Side-chain requirements of a minibinder for an SsgA family regulator

A tryptophan lies among the β-strands that form the binding site on the target, an SsgA family sporulation/cell division regulator. Around it are small hydrophobic residues, several charged side chains and loops bearing acidic groups.

Target sequence: MPRDPLPAPSDASLAATPTGGDEEGSTAAPAAVEEVLTMRIALGEEAVGEVSTRFRFDPQRPYEVLLTFHLGRPDEADWVFSRELLRDGLTTLSGQGDVKLWPAYCPCHGATLHVALESPHGSALLEVAKSKVQDWLDRTYAQVSEAAEASCGPTDAQLAALLAGGFPTD

Starting sequence of the 83-residue minibinder: GRLLFVLKNRKEKVDEKKLERLIKEAEKKVRKEYPDAYIPVVINIRDGLVTLNISVSVPDVSEKKLEKVRKIFRKIFEEYMNN

Folding the sequences together gives this model.
Amino acid sequence: MPRDPLPAPSDASLAATPTGGDEEGSTAAPAAVEEVLTMRIALGEEAVGEVSTRFRFDPQRPYEVLLTFHLGRPDEADWVFSRELLRDGLTTLSGQGDVKLWPAYCPCHGATLHVALESPHGSALLEVAKSKVQDWLDRTYAQVSEAAEASCGPTDAQLAALLAGGFPTD
Amino acid sequence: GRLLFVLKNRKEKVDEKKLERLIKEAEKKVRKEYPDAYIPVVINIRDGLVTLNISVSVPDVSEKKLEKVRKIFRKIFEEYMNN
Repeated sequence: MPRDPLPAPSDASLAATPTGGDEEGSTAAPAAVEEVLTMRIALGEEAVGEVSTRFRFDPQRPYEVLLTFHLGRPDEADWVFSRELLRDGLTTLSGQGDVKLWPAYCPCHGATLHVALESPHGSALLEVAKSKVQDWLDRTYAQVSEAAEASCGPTDAQLAALLAGGFPTD
Repeated sequence: GRLLFVLKNRKEKVDEKKLERLIKEAEKKVRKEYPDAYIPVVINIRDGLVTLNISVSVPDVSEKKLEKVRKIFRKIFEEYMNN
């Protein structure tokens, strides 16, 4: 089975900071909104597998979402997407470059969200039930509304980078 | 049924318009047999690597019967790569 064109975490920027020792403070953290969804994945023309993917929203960083592909495996891969990019992908083709998202509609098979990921290490096409992503995303907007996100949002440069397609975290 | 697959190869000189025309030809061939097919194809081109991200949905047709659709797109993609 072809392994994982998704980038492996190799950069410690975000993922390396959360060690158990760093989180021993007594201050209660706001609850993250998490859900684990099963996605189908194609890495080539004939192989389709399944991948467990954690969708995580941190209310302290409301303009982004974190997807962890191959959850629980040595080849876990973290990707950070703009929350807005993910929302837009549920209704139309969104993203450029390394990340593209789009819906697929078929009345007899239900609606799906497609996610195409590109990196120097390979390409992946994933799909997941649209309603499950929408439900999770709605929970994130119930925690931090679009208006609240906009009033505390990133710089224009940070937002442009996130909306251009996300980036892998190593 | 539904198929999900990726076709990719390197090509030094990319003609995206020609690729789009060939993809439309493949879609027409599929729709001759499966008129209700929904076939989003998303092209990505990076550093000479051409990638087709293909999803095919056809009501009331088994995934196994849809394998011929993979062959249609493979043939068109090979034609593009070989000029």

All structures and binding outcomes here are computed predictions, with no experimental measurement behind them. Each variant carries one mutation in the binder and is compared with the baseline, the best design up to that point.

(1) Asn53 to Tyr alters a residue of the binder's third strand that rests against target Trp102 and Leu125. The binder bearing it is predicted to engage the target more tightly than the baseline does, and becomes the new baseline. Tyrosine keeps both contacts, reaches target Ala116 and hydrogen-bonds to target Glu118. Its ring probably fills this hydrophobic patch better, outweighing contacts lost by binder Leu4 and Ile43.

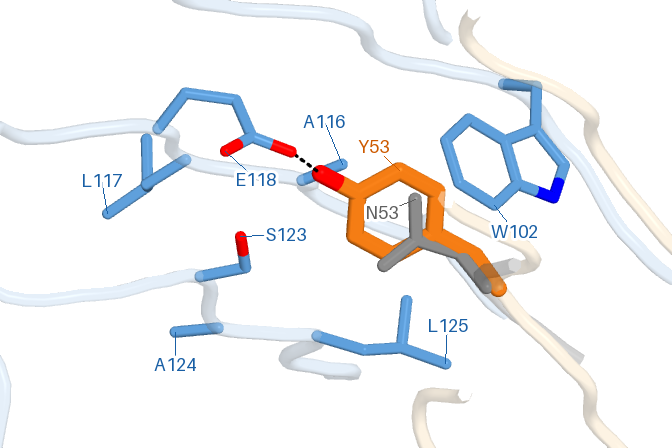
Asn53 to Tyr, with the old side chain gray, the new one orange, and target residues including Trp102, Glu118 and Leu125 blue. Only one of the repeated predictions is pictured each time, with dashes for its possible hydrogen bonds; the text goes by what most predictions agree on, which may be fewer bonds.

(2) Pro40 to Ser changes a second-strand residue that only grazes target Ala104. Against the baseline, computed binding is stronger, and the mutation is kept. Serine hydrogen-bonds to target Trp102; that bond, or a more regular strand without this proline, may explain the gain.

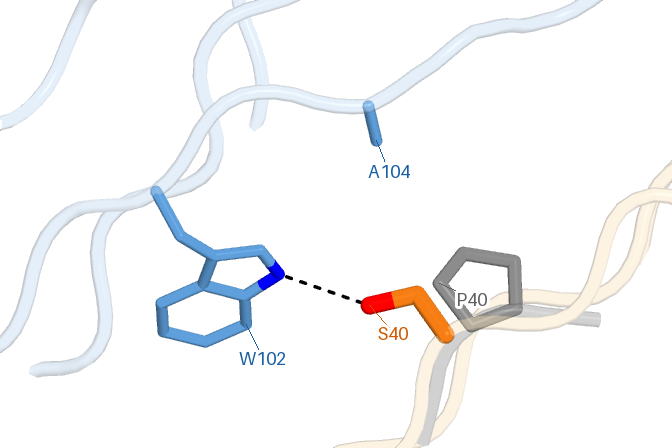
Pro40 to Ser, with target Trp102 and Ala104.

(3) Arg74 to Lys, in the second helix, replaces a residue salt-bridged to target Glu45. In the model, this variant behaves as a binder equivalent to the baseline, which stands. Lysine preserves the bridge, suggesting that either positive side chain serves.

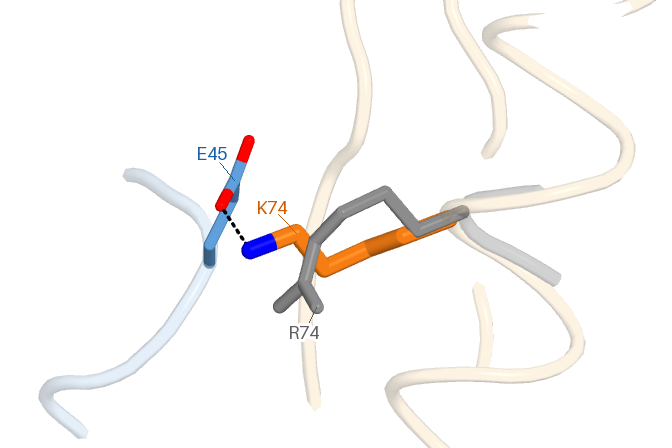
Arg74 to Lys, with target Glu45.

(4) Leu49 to Ile alters a third-strand residue in marginal contact with target Glu118. Our model suggests that it has little effect on recognition of the target, so leucine stays. Isoleucine makes no persistent contact, as befits a peripheral position.

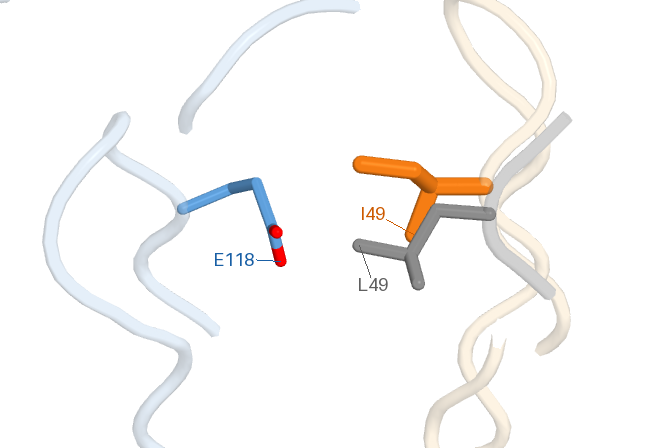
Leu49 to Ile, with target Glu118.

(5) Arg2 to Lys replaces a first-strand residue that pairs with target Glu127 and touches target Cys106 and the like-charged Arg40. On the prediction, I would call it neutral for binding, and it is not adopted. Lysine now touches target His109 but keeps both the salt bridge and the proximity to Arg40, probably leaving the electrostatic balance intact.

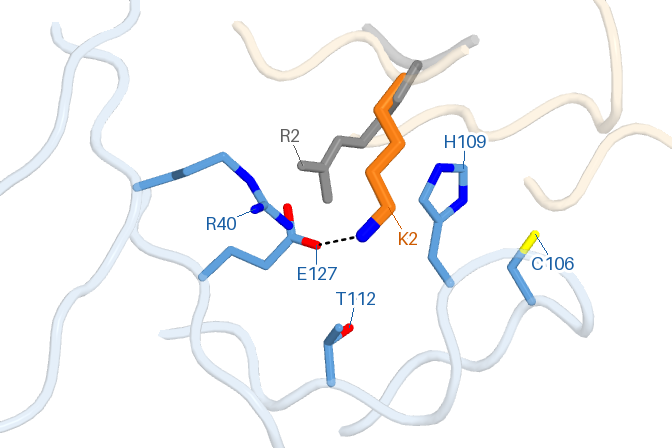
Arg2 to Lys, with target Arg40, Cys106, His109 and Glu127.

(6) Glu67 to Gln removes a charge from a second-helix position with no stable target contact. Following this mutation, the binder is expected to bind about as tightly as the baseline, which is retained. Glutamine likewise finds no partner.

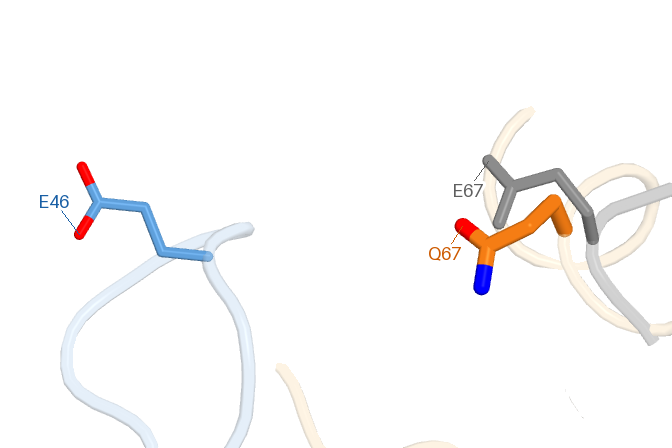
Glu67 to Gln, with target Glu46.

(7) Arg70 to Phe replaces a second-helix residue that hydrogen-bonds to the backbone of target Glu45. The resulting binder is predicted to engage the target far less tightly than the baseline does, and is discarded. The ring lies against target Glu45 and Glu46 but cannot donate that bond. Binder Val6 also loses its contacts with target Leu43 and Gly44, including a backbone hydrogen bond, so arginine may help hold this acidic loop against the first strand.

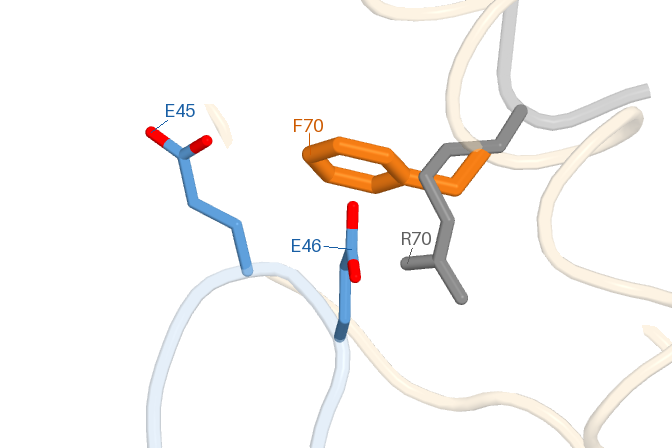
Arg70 to Phe, with target Glu45 and Glu46.

(8) Thr51 to Ile changes a third-strand residue hydrogen-bonded to target Glu118. Relative to the baseline, modelled binding is equivalent, and threonine remains. Isoleucine merely leans on Glu118, but new interactions, including a salt bridge from binder Lys8 to that glutamate, may compensate.

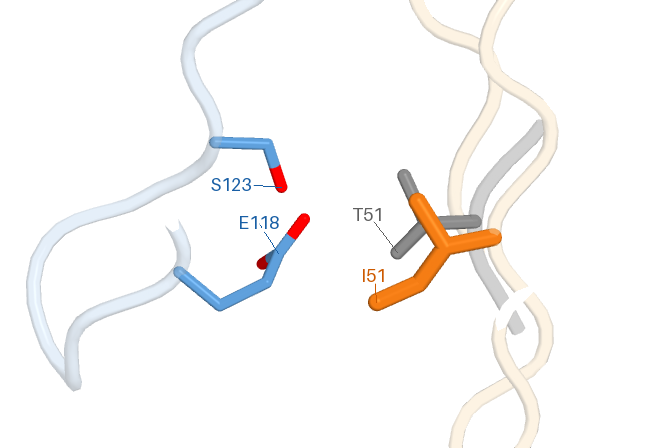
Thr51 to Ile, with target Glu118 and Ser123.

(9) Ile43 to Thr alters a second-strand residue that scarcely reaches target Lys100. The variant is predicted to behave much like the baseline and is not carried forward. A backbone hydrogen bond to Lys100 appears, seemingly too little to matter by itself.

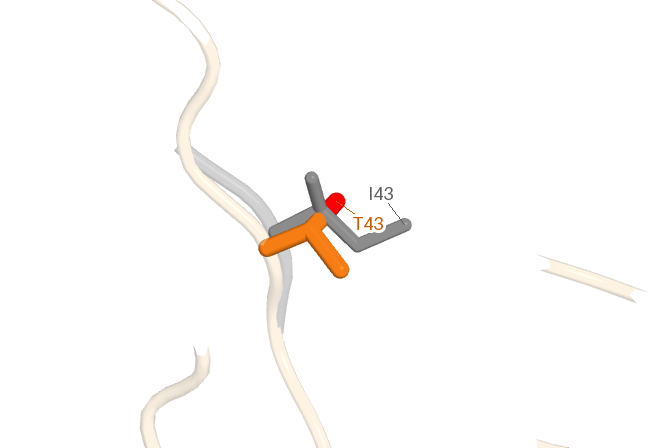
Ile43 to Thr, with no target residue close enough to be drawn.

(10) Leu4 to Phe enlarges a first-strand residue seated on target Ala42, Val48, Leu125 and Glu127. Our model suggests that it hinders recognition of the target, so leucine is kept. The ring retains those neighbours and adds target Ile41, His114 and Leu126; the contacts do not explain the loss.

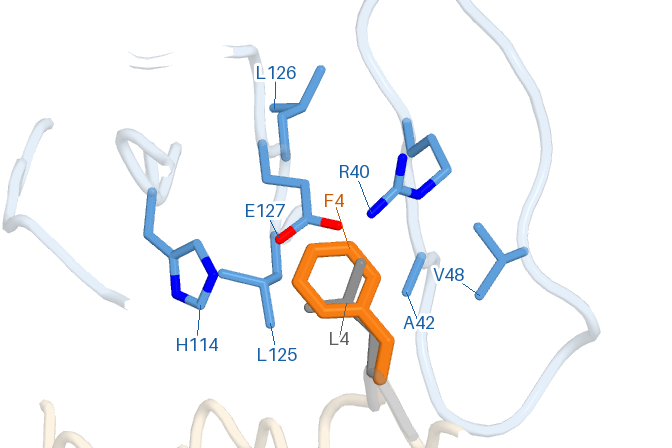
Leu4 to Phe, with target Ala42, Val48, His114, Leu125 and Glu127.

(11) Arg74 to Glu reverses the charge of the residue paired with target Glu45. I would call it a predicted loss for binding, and the baseline stands. The salt bridge disappears, as does the hold of binder Val6 on target Leu43 and Gly44. Since lysine is tolerated here, repulsion from the acidic loop is the likely cause.

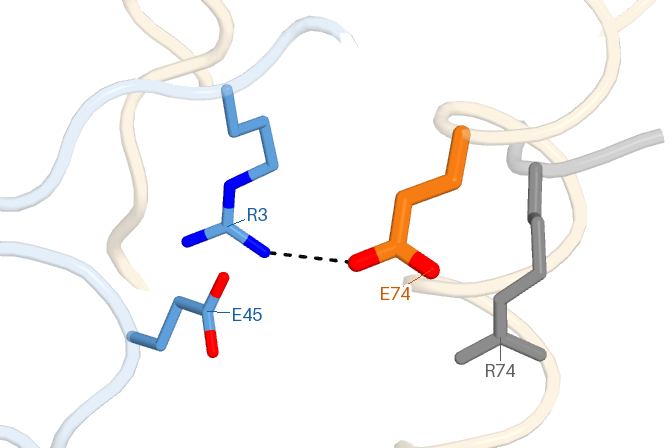
Arg74 to Glu, with target Arg3 and Glu45.

(12) Tyr53 to Ala truncates a side chain that now covers target Trp102, Ala116, Ser123, Ala124 and Leu125 and hydrogen-bonds to target Glu118. After this mutation, the binder is expected to bind less tightly, so tyrosine stays. Alanine reaches only Trp102 and Leu125, as asparagine does, which supports the inference that this position benefits from a large ring with a polar tip.

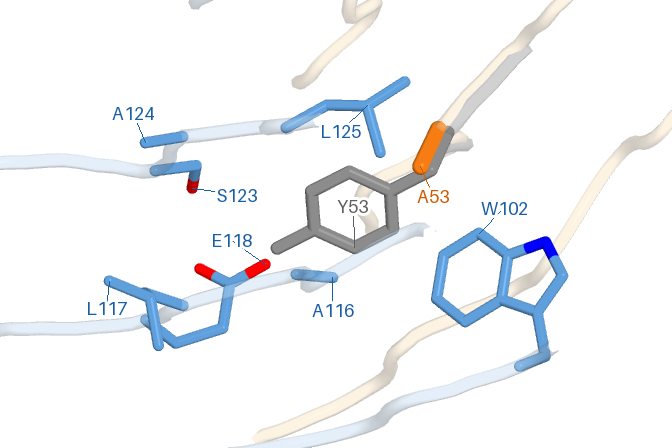
Tyr53 to Ala, with target Trp102, Ala116, Glu118 and Leu125.

(13) Glu67 to Asn shortens and neutralizes a helix residue that lacks a lasting target contact. The binder bearing it is computed to engage the target about as tightly as the baseline does, and is set aside. Asparagine, like glutamine, remains unengaged, suggesting that this position contributes little.

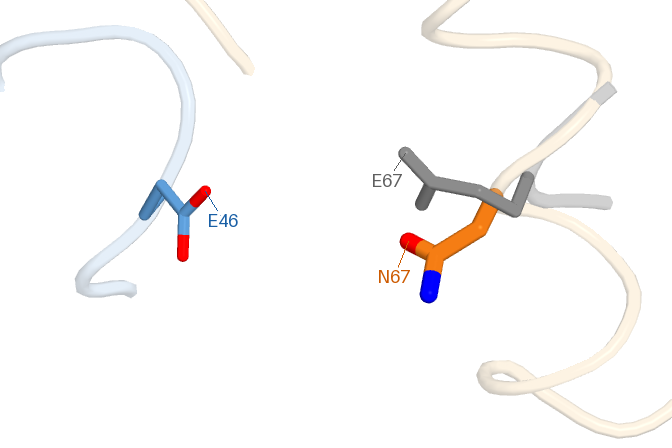
Glu67 to Asn, with target Glu46.

(14) Ile43 to Pro replaces the residue that lightly brushes target Lys100. Compared with the baseline, predicted binding is stronger, and this variant becomes the baseline. Proline forms a backbone hydrogen bond to Lys100, but so does threonine, without benefit. The difference may lie in proline's ring, which could restrain the backbone in a shape suited to binding.

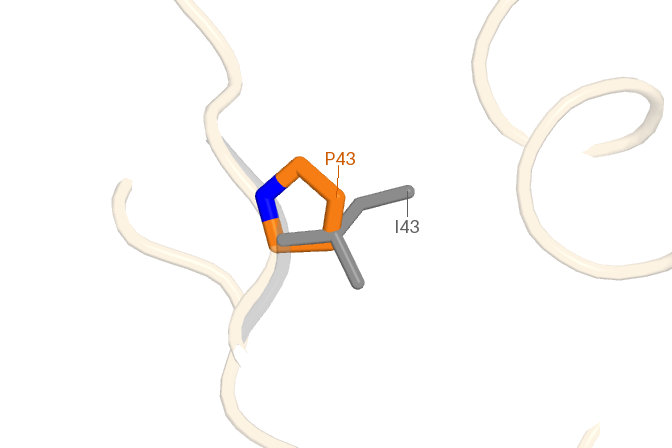
Ile43 to Pro, with no target residue near enough to be shown.

(15) Leu4 to Phe recurs on the baseline carrying Pro43, where leucine still meets target Ala42, Val48, Leu125 and Glu127. In the model, the variant behaves as an equivalent binder and is not adopted. The ring again adds target Ile41, His114 and Leu126, while binder Ser55 loses its hydrogen bond and packing with His114. The extra bulk brings no predicted gain in either background, and the contacts leave the differing outcomes unexplained.

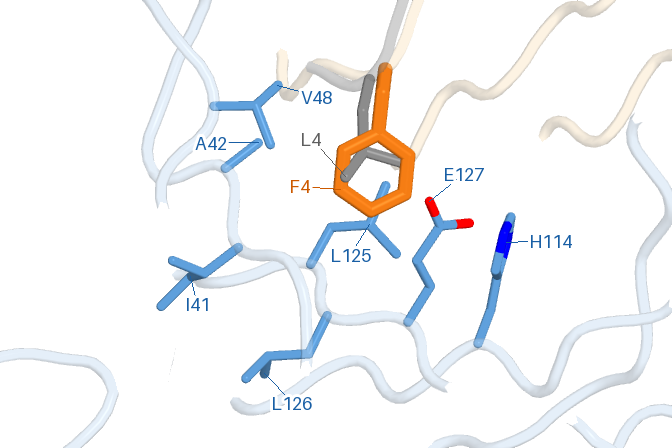
Leu4 to Phe, with target Ile41, Ala42, Val48, His114 and Leu125.

(16) Tyr38 to Arg replaces a second-strand ring lying against target Tyr105 and Pro107. Our model suggests that it impairs recognition of the target, and tyrosine is retained. Arginine keeps only the Tyr105 contact, probably because a flexible, charged chain matches these two rings less well than a flat aromatic face.

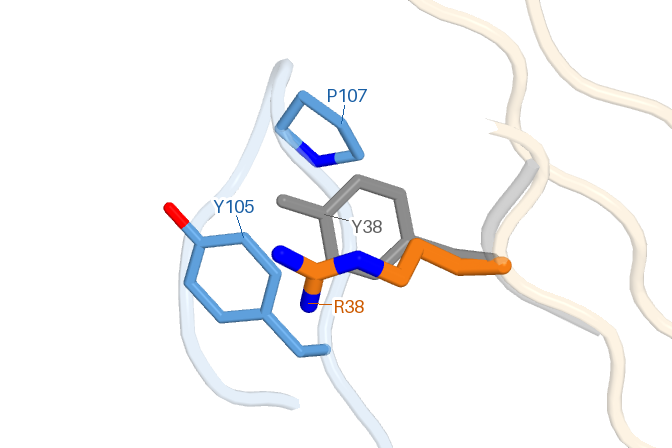
Tyr38 to Arg, with target Tyr105 and Pro107.

(17) Pro59 to Val changes a loop residue that touches target Pro107. I would call its predicted effect on binding neutral, and proline stays. Valine makes the same contact, so either small nonpolar residue appears sufficient.

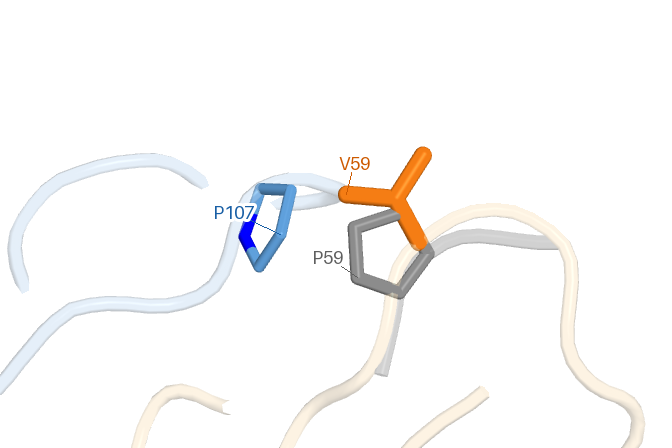
Pro59 to Val, with target Pro107.

The best design is variant 14, which combines Asn53 to Tyr, Pro40 to Ser and Ile43 to Pro. It is predicted to bind far better than the starting design, and its interface is modelled with confidence.

Final sequence: GRLLFVLKNRKEKVDEKKLERLIKEAEKKVRKEYPDAYISVVPNIRDGLVTLYISVSVPDVSEKKLEKVRKIFRKIFEEYMNN

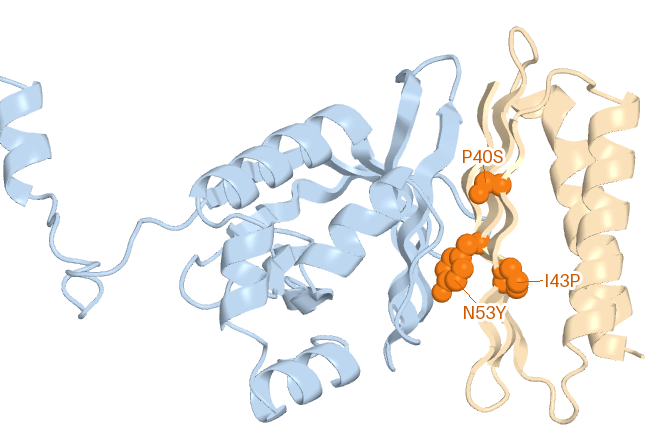
The final complex, with the target pale blue, the binder pale orange, and the mutated side chains Ser40, Pro43 and Tyr53 as orange spheres.

The predictions favor a binder whose strands cover the surface around target Trp102. Tyrosine at binder position 53 spans the hydrophobic patch and reaches target Glu118, serine at 40 offers the tryptophan a hydrogen bond, and proline at 43 presents its backbone to target Lys100. On the flanks, they favor leucine at binder position 4 against target Ala42 and Leu125, and tyrosine at 38 against target Tyr105 and Pro107. At the acidic loop they favor binder Arg70 and a positive residue at 74, both directed at target Glu45, together with the backbone pairing of binder Val6 and target Gly44.

The predictions argue most strongly against phenylalanine at binder position 70, and also against a negative charge at 74, a small residue at 53 and arginine at 38. Phenylalanine at 4 is at best neutral despite touching more of the target. Binder positions 2, 49, 51, 59 and 67 tolerate the mutations tried, with no predicted gain.